Researcher: The target is an Asp23/Gls24 family envelope stress response protein from a Dehalococcoidia bacterium. Its site combines helical surface with neighbouring loops.

Target sequence: MAEEKKNEHGFIGETIIGDEVVASIAGMAAQEIPGVGSLGRSAVRRALTGAFADAAEKARTGVSVEVGKRECIVALQINVMYGHSIPNIINEVRKKVASRLLEFTGLIAKEINIRVVGIDVAASKPQSKVQ

The starting minibinder, 81 residues long: DDEDEAYARMYIRAIREIKEYRRELRRAEASGDDSEEGRENKARIRRILKMLYNLARWLLRQLKGPNAEEVLAAARAILNS

This is the structural model for those sequences.
């Protein structure tokens, strides 16, 4: 029965901090970087597949984590606003997520894996020209 | 040291962050910046606040010991200052 490493390391080693907390903090931290839009896949694509969802829940589904005793691993799916440097955004997000997780939880983010899953544009303009 | 203390500390920090981001949102709204960037900045702050409110609510539900009253009093003091 020593194979009880199911959803959290804390089951085996008295984990104090649950995955949902870590995911929430990581998602918040990512959005602190100007140029980061929403997290997770576009709501438009979900409407096309016929699935609807509570927006708050889906916004957090762009973050997954593995939480250990002193460390965690974070995976983020982010959208980046058009006109921002994607490499720079990724670097800033990684730094902010690590910093916030340490501040809130004391956990060291061992890995922060970031995937850009979309490019956002401003909702409506007065965009000057027709394309 | 234990789960309750960790959640209490995180709850208080979340409350402080909420206060700061509400302040930032008010400043952004008062600026009157209706540009594409201004609108996106406000939307971003609102998304951050939504996540922080959800986090704080979840953390509060985990607080069941006698220090919950003290934690709630501290949170009220932060938000009302």

Modeller: Binder helices 1 and 2 cover the target's hydrophobic Val21, Met28 and Phe104, bordered by charged Glu20, Glu32, Arg100 and Glu103. All structures and binding changes here are computed, not measured. Each design is built on and compared with the best so far, the template.

Researcher: Binder Glu17, in helix 1, forms a salt bridge with target Arg100, while Arg44, in helix 2, hydrogen-bonds to the target backbone at Gln31 and Glu32. Do Glu17→Tyr and Arg44→Ile give better affinity than the template has?

Modeller: No, far poorer predicted affinity. No reliable binding arrangement emerges. Losing both sets of polar contacts may be why, but neither mutation can be singled out.

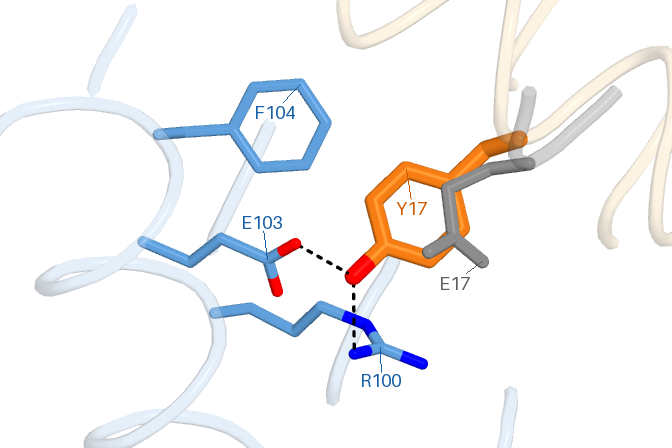
Binder Glu17→Tyr, with the old side chain gray, the new one orange, and target Arg100, Glu103 and Phe104 blue. Dashes in these pictures mark polar contacts in a single prediction; the text follows the consensus of the predictions, so the two can differ.

Researcher: Does Glu17→Ala with Asn54→Tyr improve binding? Binder Glu17 has that salt bridge, and Asn54, in helix 2, has no lasting contact.

Modeller: No, it makes predicted binding much worse. Tyr54 reaches target Ser24, Ala55 and Ala56, but Ala17 holds nothing and the binder shifts. Either the gap at 17 or the bulk at 54 could be responsible.

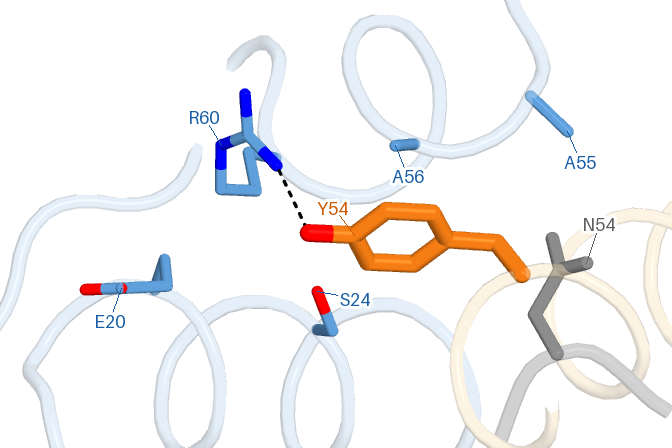
Binder Asn54→Tyr with target Ser24, Ala55 and Ala56.

Researcher: Binder Arg9, in helix 1, has no regular partner on the target. With Arg9→Gln, would the binder hold on more firmly?

Modeller: No, about as firmly as before, by prediction. Gln9 also stays out of contact, which probably explains it. The starting design remains the template.

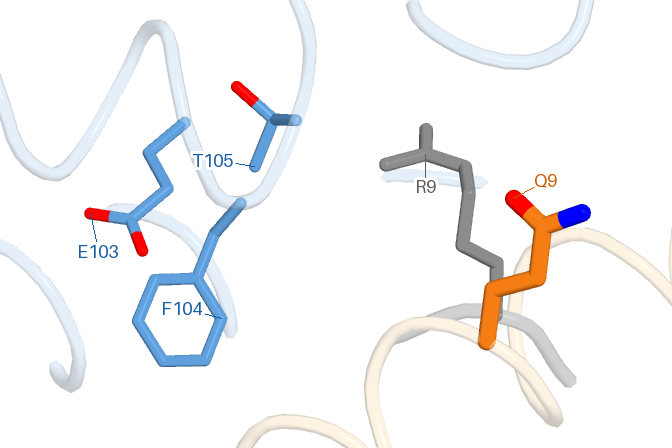
Binder Arg9→Gln with target Glu103, Phe104 and Thr105.

Researcher: Binder Leu55, in helix 2, rests against target Val21. What verdict would you give Leu55→Val?

Modeller: Unfavourable; modelled binding drops sharply. Val55 meets target Ile25 and Phe104, but the binder moves, and its Tyr7, Arg13 and Tyr21 lose hydrogen bonds. Seating the shorter side chain may pull helix 1 out of alignment.

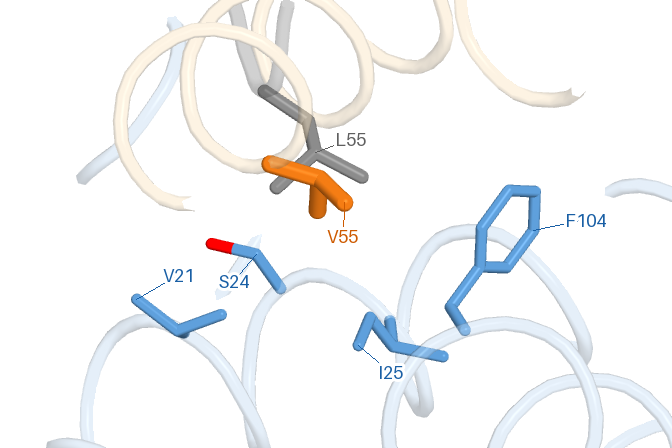
Binder Leu55→Val with target Val21, Ser24, Ile25 and Phe104.

Researcher: Binder Asp2 and Ala6, early in helix 1, only graze target Ile16. Before I order Asp2→Val with Ala6→Ile, does the pair hurt binding?

Modeller: No, it's predicted to be essentially neutral. Ile6 settles against target Ile16, while Val2 has no stable contact. Extra packing at this edge seems to add little.

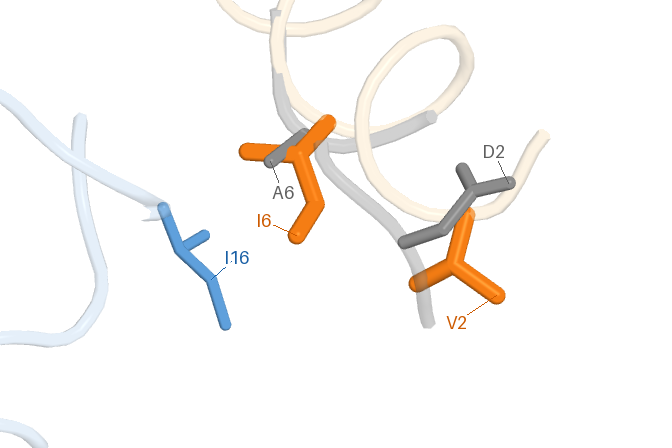
Binder Ala6→Ile and Asp2→Val with target Ile16.

Researcher: Besides its backbone hydrogen bonds, binder Arg44 lies against target Gln31 and Pro34. Is Arg44→Phe bad news?

Modeller: Yes, very bad news for predicted binding. The binder no longer docks convincingly. A phenyl ring cannot donate hydrogen bonds to backbone carbonyls, nor could the earlier isoleucine, so arginine probably serves as a polar anchor.

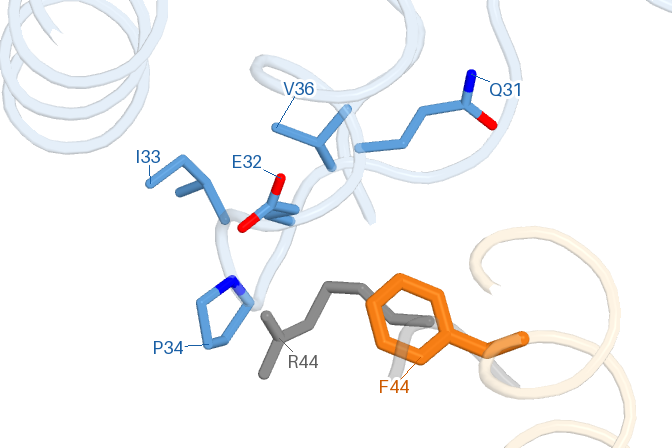
Binder Arg44→Phe with target Gln31, Glu32 and Pro34.

Researcher: Binder Met10, in helix 1, contacts target Val21 and Phe104. Does Met10→Thr give better affinity?

Modeller: No, about equal computed affinity. Thr10 keeps touching target Phe104 and hydrogen-bonds to its backbone, while binder Tyr7 loses its bond to target Ile16. The gains and losses may cancel.

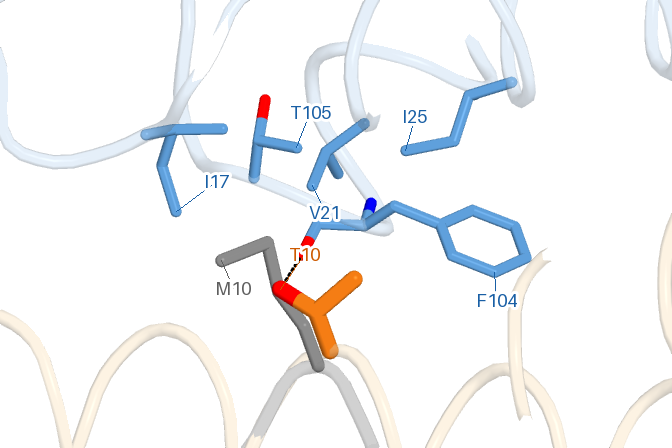
Binder Met10→Thr with target Val21, Phe104 and Thr105.

Researcher: Back to binder Leu55, against target Val21. Does Leu55→Ile improve binding?

Modeller: Yes, predicted binding improves, and this becomes the template. Ile55 fits against target Ser24, Ile25 and Met28. Binder Leu59 now reaches target Val21, and binder Tyr7 bonds to the backbone of target Gly18. Isoleucine branches like valine but keeps leucine's size, so shape and volume probably both matter.

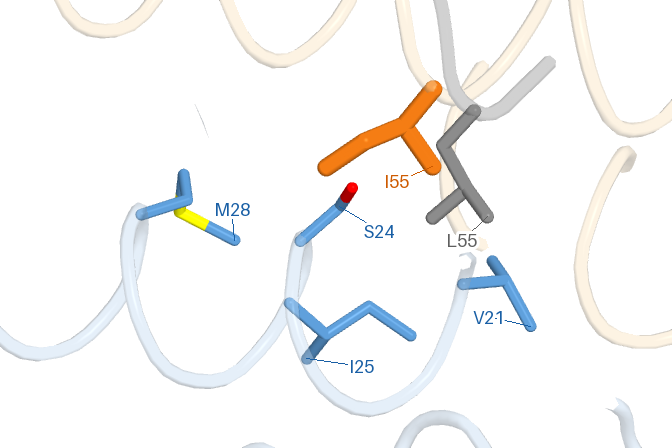
Binder Leu55→Ile with target Val21, Ser24, Ile25 and Met28.

Researcher: In binder helix 1, Tyr21 leans on and hydrogen-bonds to target Glu32, while Glu29 has no consistent contact. Your verdict on Tyr21→Lys with Glu29→Lys?

Modeller: Unfavourable; expected binding goes down. Lys21 only brushes target Glu32, Lys29 finds no partner, and binder Arg44 loses its bond to the Glu32 backbone. Opposite charge may be a poor substitute for tyrosine's fit, though the two mutations aren't separated.

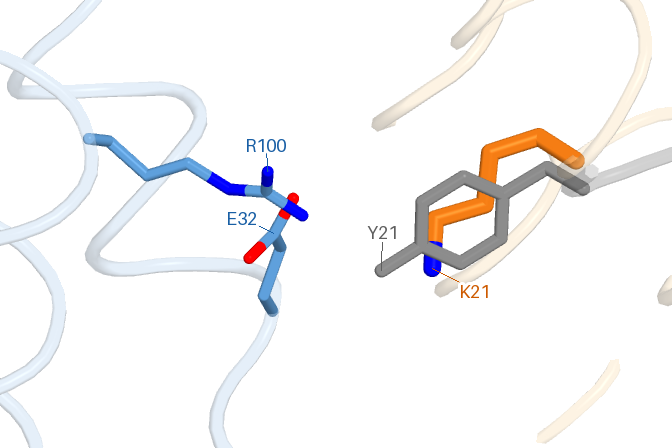
Binder Tyr21→Lys with target Glu32 and Arg100.

Researcher: Binder Ala6 still just skims target Ile16. Before Ala6→Leu goes on the order sheet, does it hurt binding?

Modeller: No, it's essentially neutral in the prediction. Leu6 contacts target Ile16 and Ile17, but binder Met10 loses Ile17. As with isoleucine here, covering this loop appears to bring no net gain.

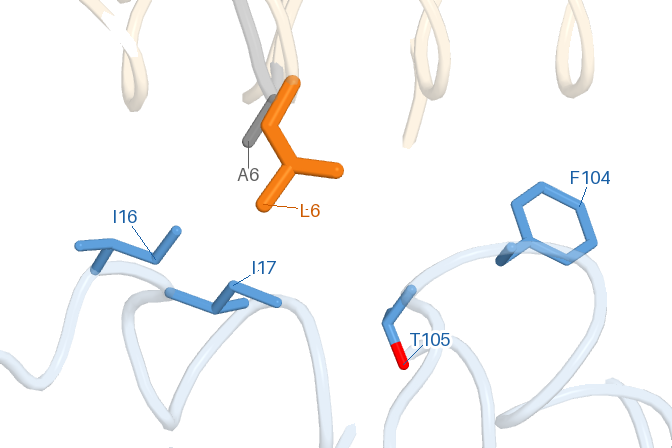
Binder Ala6→Leu with target Ile16 and Ile17.

Researcher: Binder Glu36, in helix 2, has no persistent contact in this template. Is Glu36→Leu bad news?

Modeller: Yes, it's bad news for modelled binding. Leu36 picks up target Ala122 in a loop, and the contacts don't explain the decline.

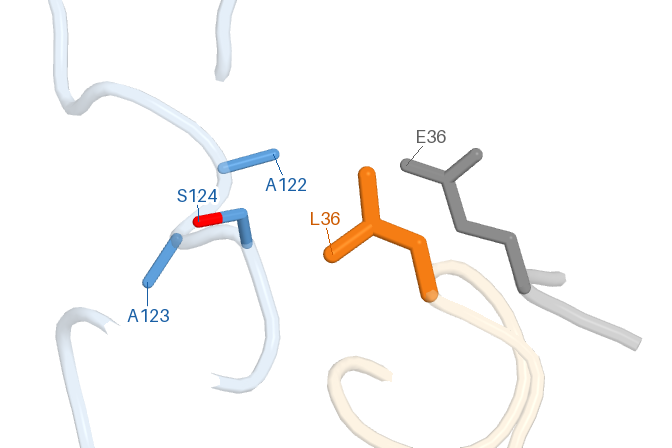
Binder Glu36→Leu with target Ala122, Ala123 and Ser124.

Researcher: In binder helix 1, Tyr7 touches target Ile17 and bonds to the Gly18 backbone. Binder Arg13 salt-bridges target Glu103 and lies on Phe104. Do Tyr7→Leu and Arg13→Tyr give better affinity?

Modeller: No, far poorer predicted affinity, with no dependable placement of the binder. Giving up a hydrogen bond and a salt bridge together may loosen helix 1, but each mutation's share is unknown.

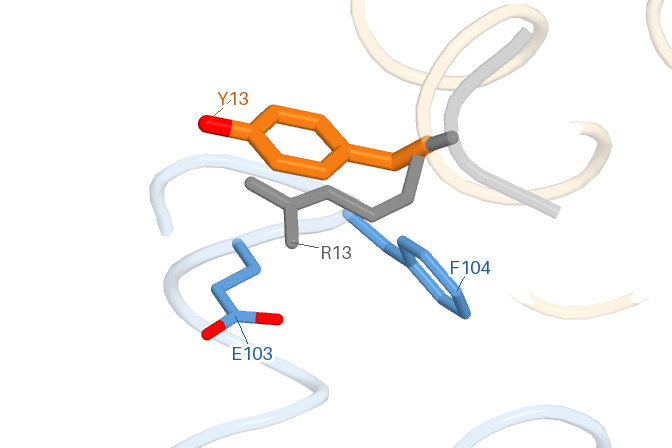
Binder Arg13→Tyr with target Glu103 and Phe104.

Researcher: Binder Trp58, in helix 2, sits against target Glu20 and Val21. Does Trp58→His improve binding?

Modeller: Yes, computed binding improves, and His58 joins Ile55 in the template. It keeps target Val21 and gains Phe52. The smaller, more polar ring may better suit this spot, where hydrophobic surface meets an acidic side chain.

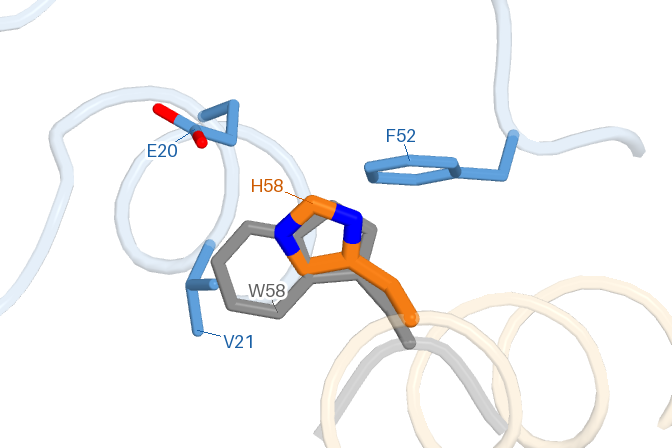
Binder Trp58→His with target Glu20, Val21 and Phe52.

Researcher: Binder Glu3, in helix 1, touches target Ile16. Binder Glu17 pairs with target Arg100 and contacts Phe104, close to the target's Glu32 and Glu103. With Glu3→Arg and Glu17→Leu, would the binder hold more firmly?

Modeller: Yes, more firmly by prediction, and both enter the template. Arg3 hardly reaches Ile16, whereas Leu17 nestles among target Met28, Arg100 and Phe104. Binder Ala14 gains contact with Phe104, and His58 hydrogen-bonds to target Glu20. Hydrophobic packing and reduced charge repulsion plausibly outweigh the lost salt bridge, though neither mutation is isolated.

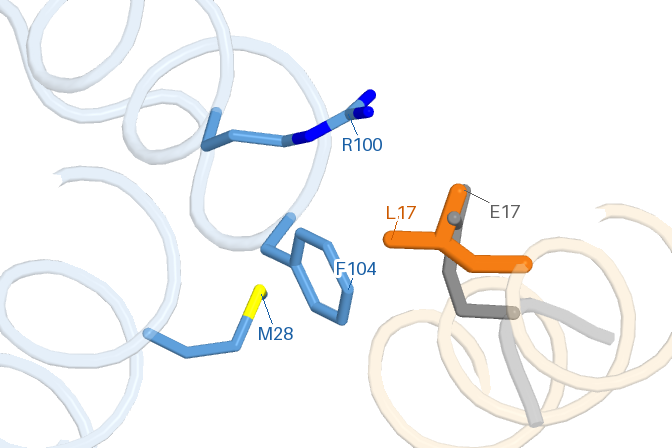
Binder Glu17→Leu with target Met28, Arg100 and Phe104.

Researcher: Binder Tyr21 still holds target Glu32 through packing and a hydrogen bond. What's your verdict on Tyr21→Ala?

Modeller: Unfavourable; predicted binding falls steeply, and no well-defined complex emerges. Together with the lysine design, this suggests that tyrosine's grip on Glu32 helps position the binder.

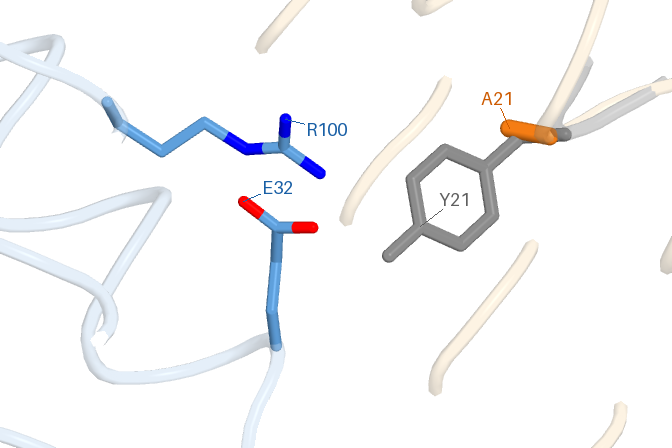
Binder Tyr21→Ala, laid onto the template's pose, with target Glu32 and Arg100.

Researcher: In helix 1, binder Arg3 grazes target Ile16, and binder Ala14 touches target Phe104. Before I order Arg3→Tyr with Ala14→Leu, does that hurt binding?

Modeller: Yes, modelled binding suffers. Tyr3 rests on Ile16 and Leu14 on Phe104, so the contacts show no obvious loss. Leucine may crowd a space that suits alanine, but Tyr3 could also be responsible.

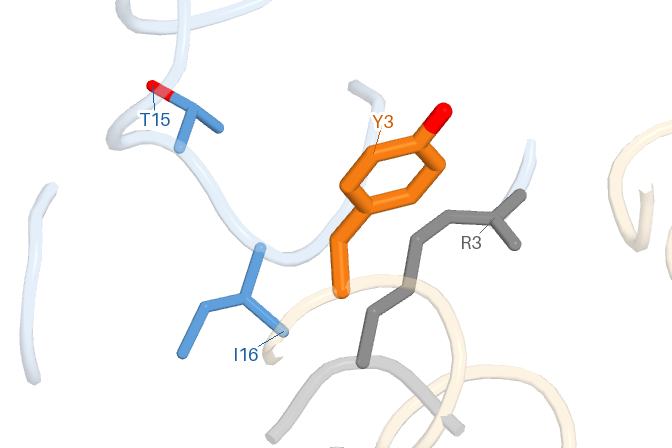
Binder Arg3→Tyr with target Thr15 and Ile16.

Researcher: In this template, binder Glu36 touches and hydrogen-bonds to target Ser124. Is Glu36→Val bad news?

Modeller: No, neither good nor bad for expected binding. Val36 makes no lasting contact, which suggests that the bond to this loop is dispensable.

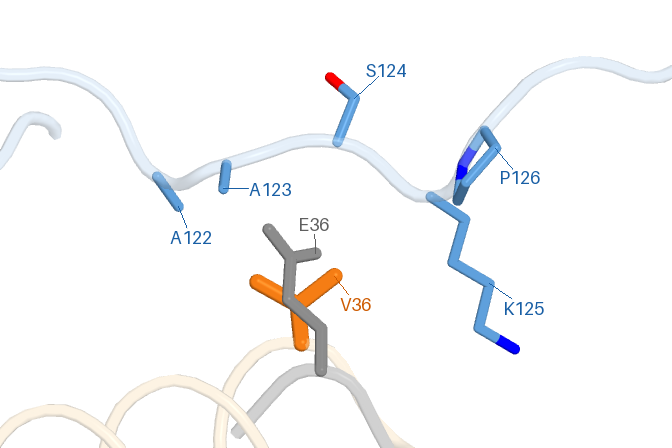
Binder Glu36→Val with target Ala122, Ser124 and Lys125.

Researcher: Binder Leu59, in helix 2, lies against target Val21. Does Leu59→Phe give better affinity than the template has?

Modeller: No, poorer predicted affinity. Phe59 adds target Ile25 and Phe104, but the binder shifts. Its Tyr7 lets go of target Ile17 and Gly18, and its Met10 loses target Thr105. The larger ring probably makes room at helix 1's expense.

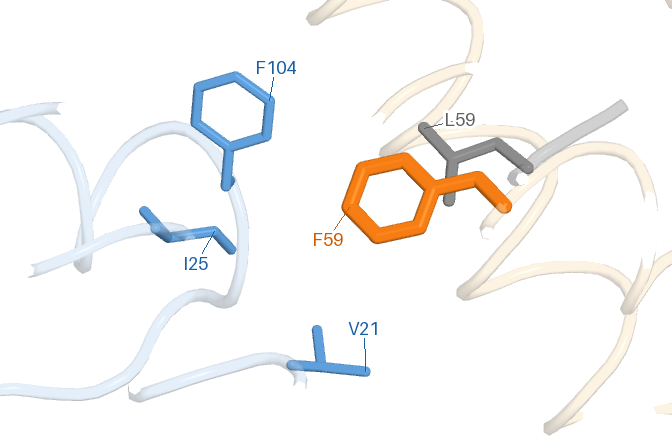
Binder Leu59→Phe with target Val21, Ile25 and Phe104.

Researcher: Binder Met10 contacts target Ile17, Val21, Phe104 and Thr105, and binder Glu36 bonds to target Ser124. Does Met10→Ile with Glu36→Arg improve binding?

Modeller: No, it's predicted to be roughly neutral, so the template stays. Ile10 keeps those partners except Val21, and Arg36 touches target Ala122. Both changes seem tolerated, although opposing effects could be cancelling.

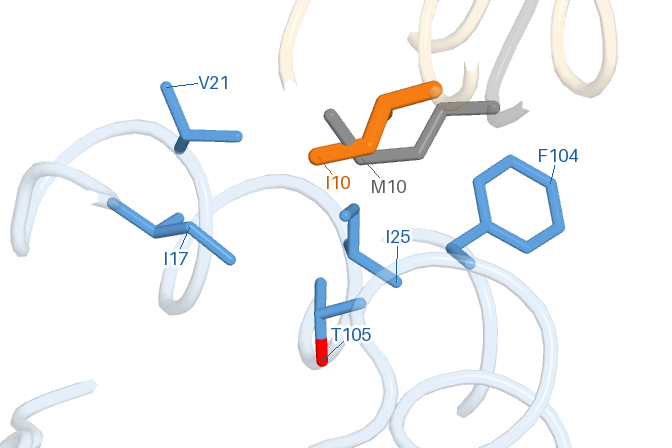
Binder Met10→Ile with target Ile17, Val21, Phe104 and Thr105.

Researcher: Which design comes out best overall?

Modeller: The one carrying Glu3→Arg, Glu17→Leu, Leu55→Ile and Trp58→His. Its predicted binding is far better than the starting design's, and its interface is modelled with confidence.

Its sequence: DDRDEAYARMYIRAIRLIKEYRRELRRAEASGDDSEEGRENKARIRRILKMLYNIARHLLRQLKGPNAEEVLAAARAILNS

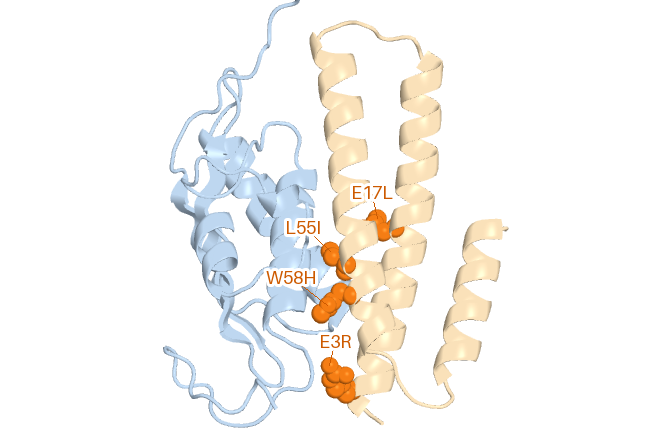
The whole final complex, with the target pale blue, the binder pale orange, and side chains that differ from the start as orange spheres.

Researcher: So what does this target want from a binder?

Modeller: The predictions favour closely fitted hydrophobic side chains over target Val21, Ile25, Met28 and Phe104. On the binder, that means isoleucine at 55, leucine at 59 and probably leucine at 17, though that arrives together with Arg3. Binder Ile48, Met51 and Leu52 also cover Met28 but are never varied, while position 10 tolerates some substitution.

Around that patch, they favour specific polar contacts: binder Tyr21 to target Glu32, binder Arg44 to the Glu32 backbone, and binder His58 beside target Glu20 and Phe52. Binder Tyr7 and Arg13 look worth keeping, on the evidence of a joint replacement.

They disfavour removing those anchors, shrinking binder position 55 or enlarging 59, and show no reward for added hydrophobic contact at 6 or 36. A new contact is worth little if it displaces the binder from those it already makes.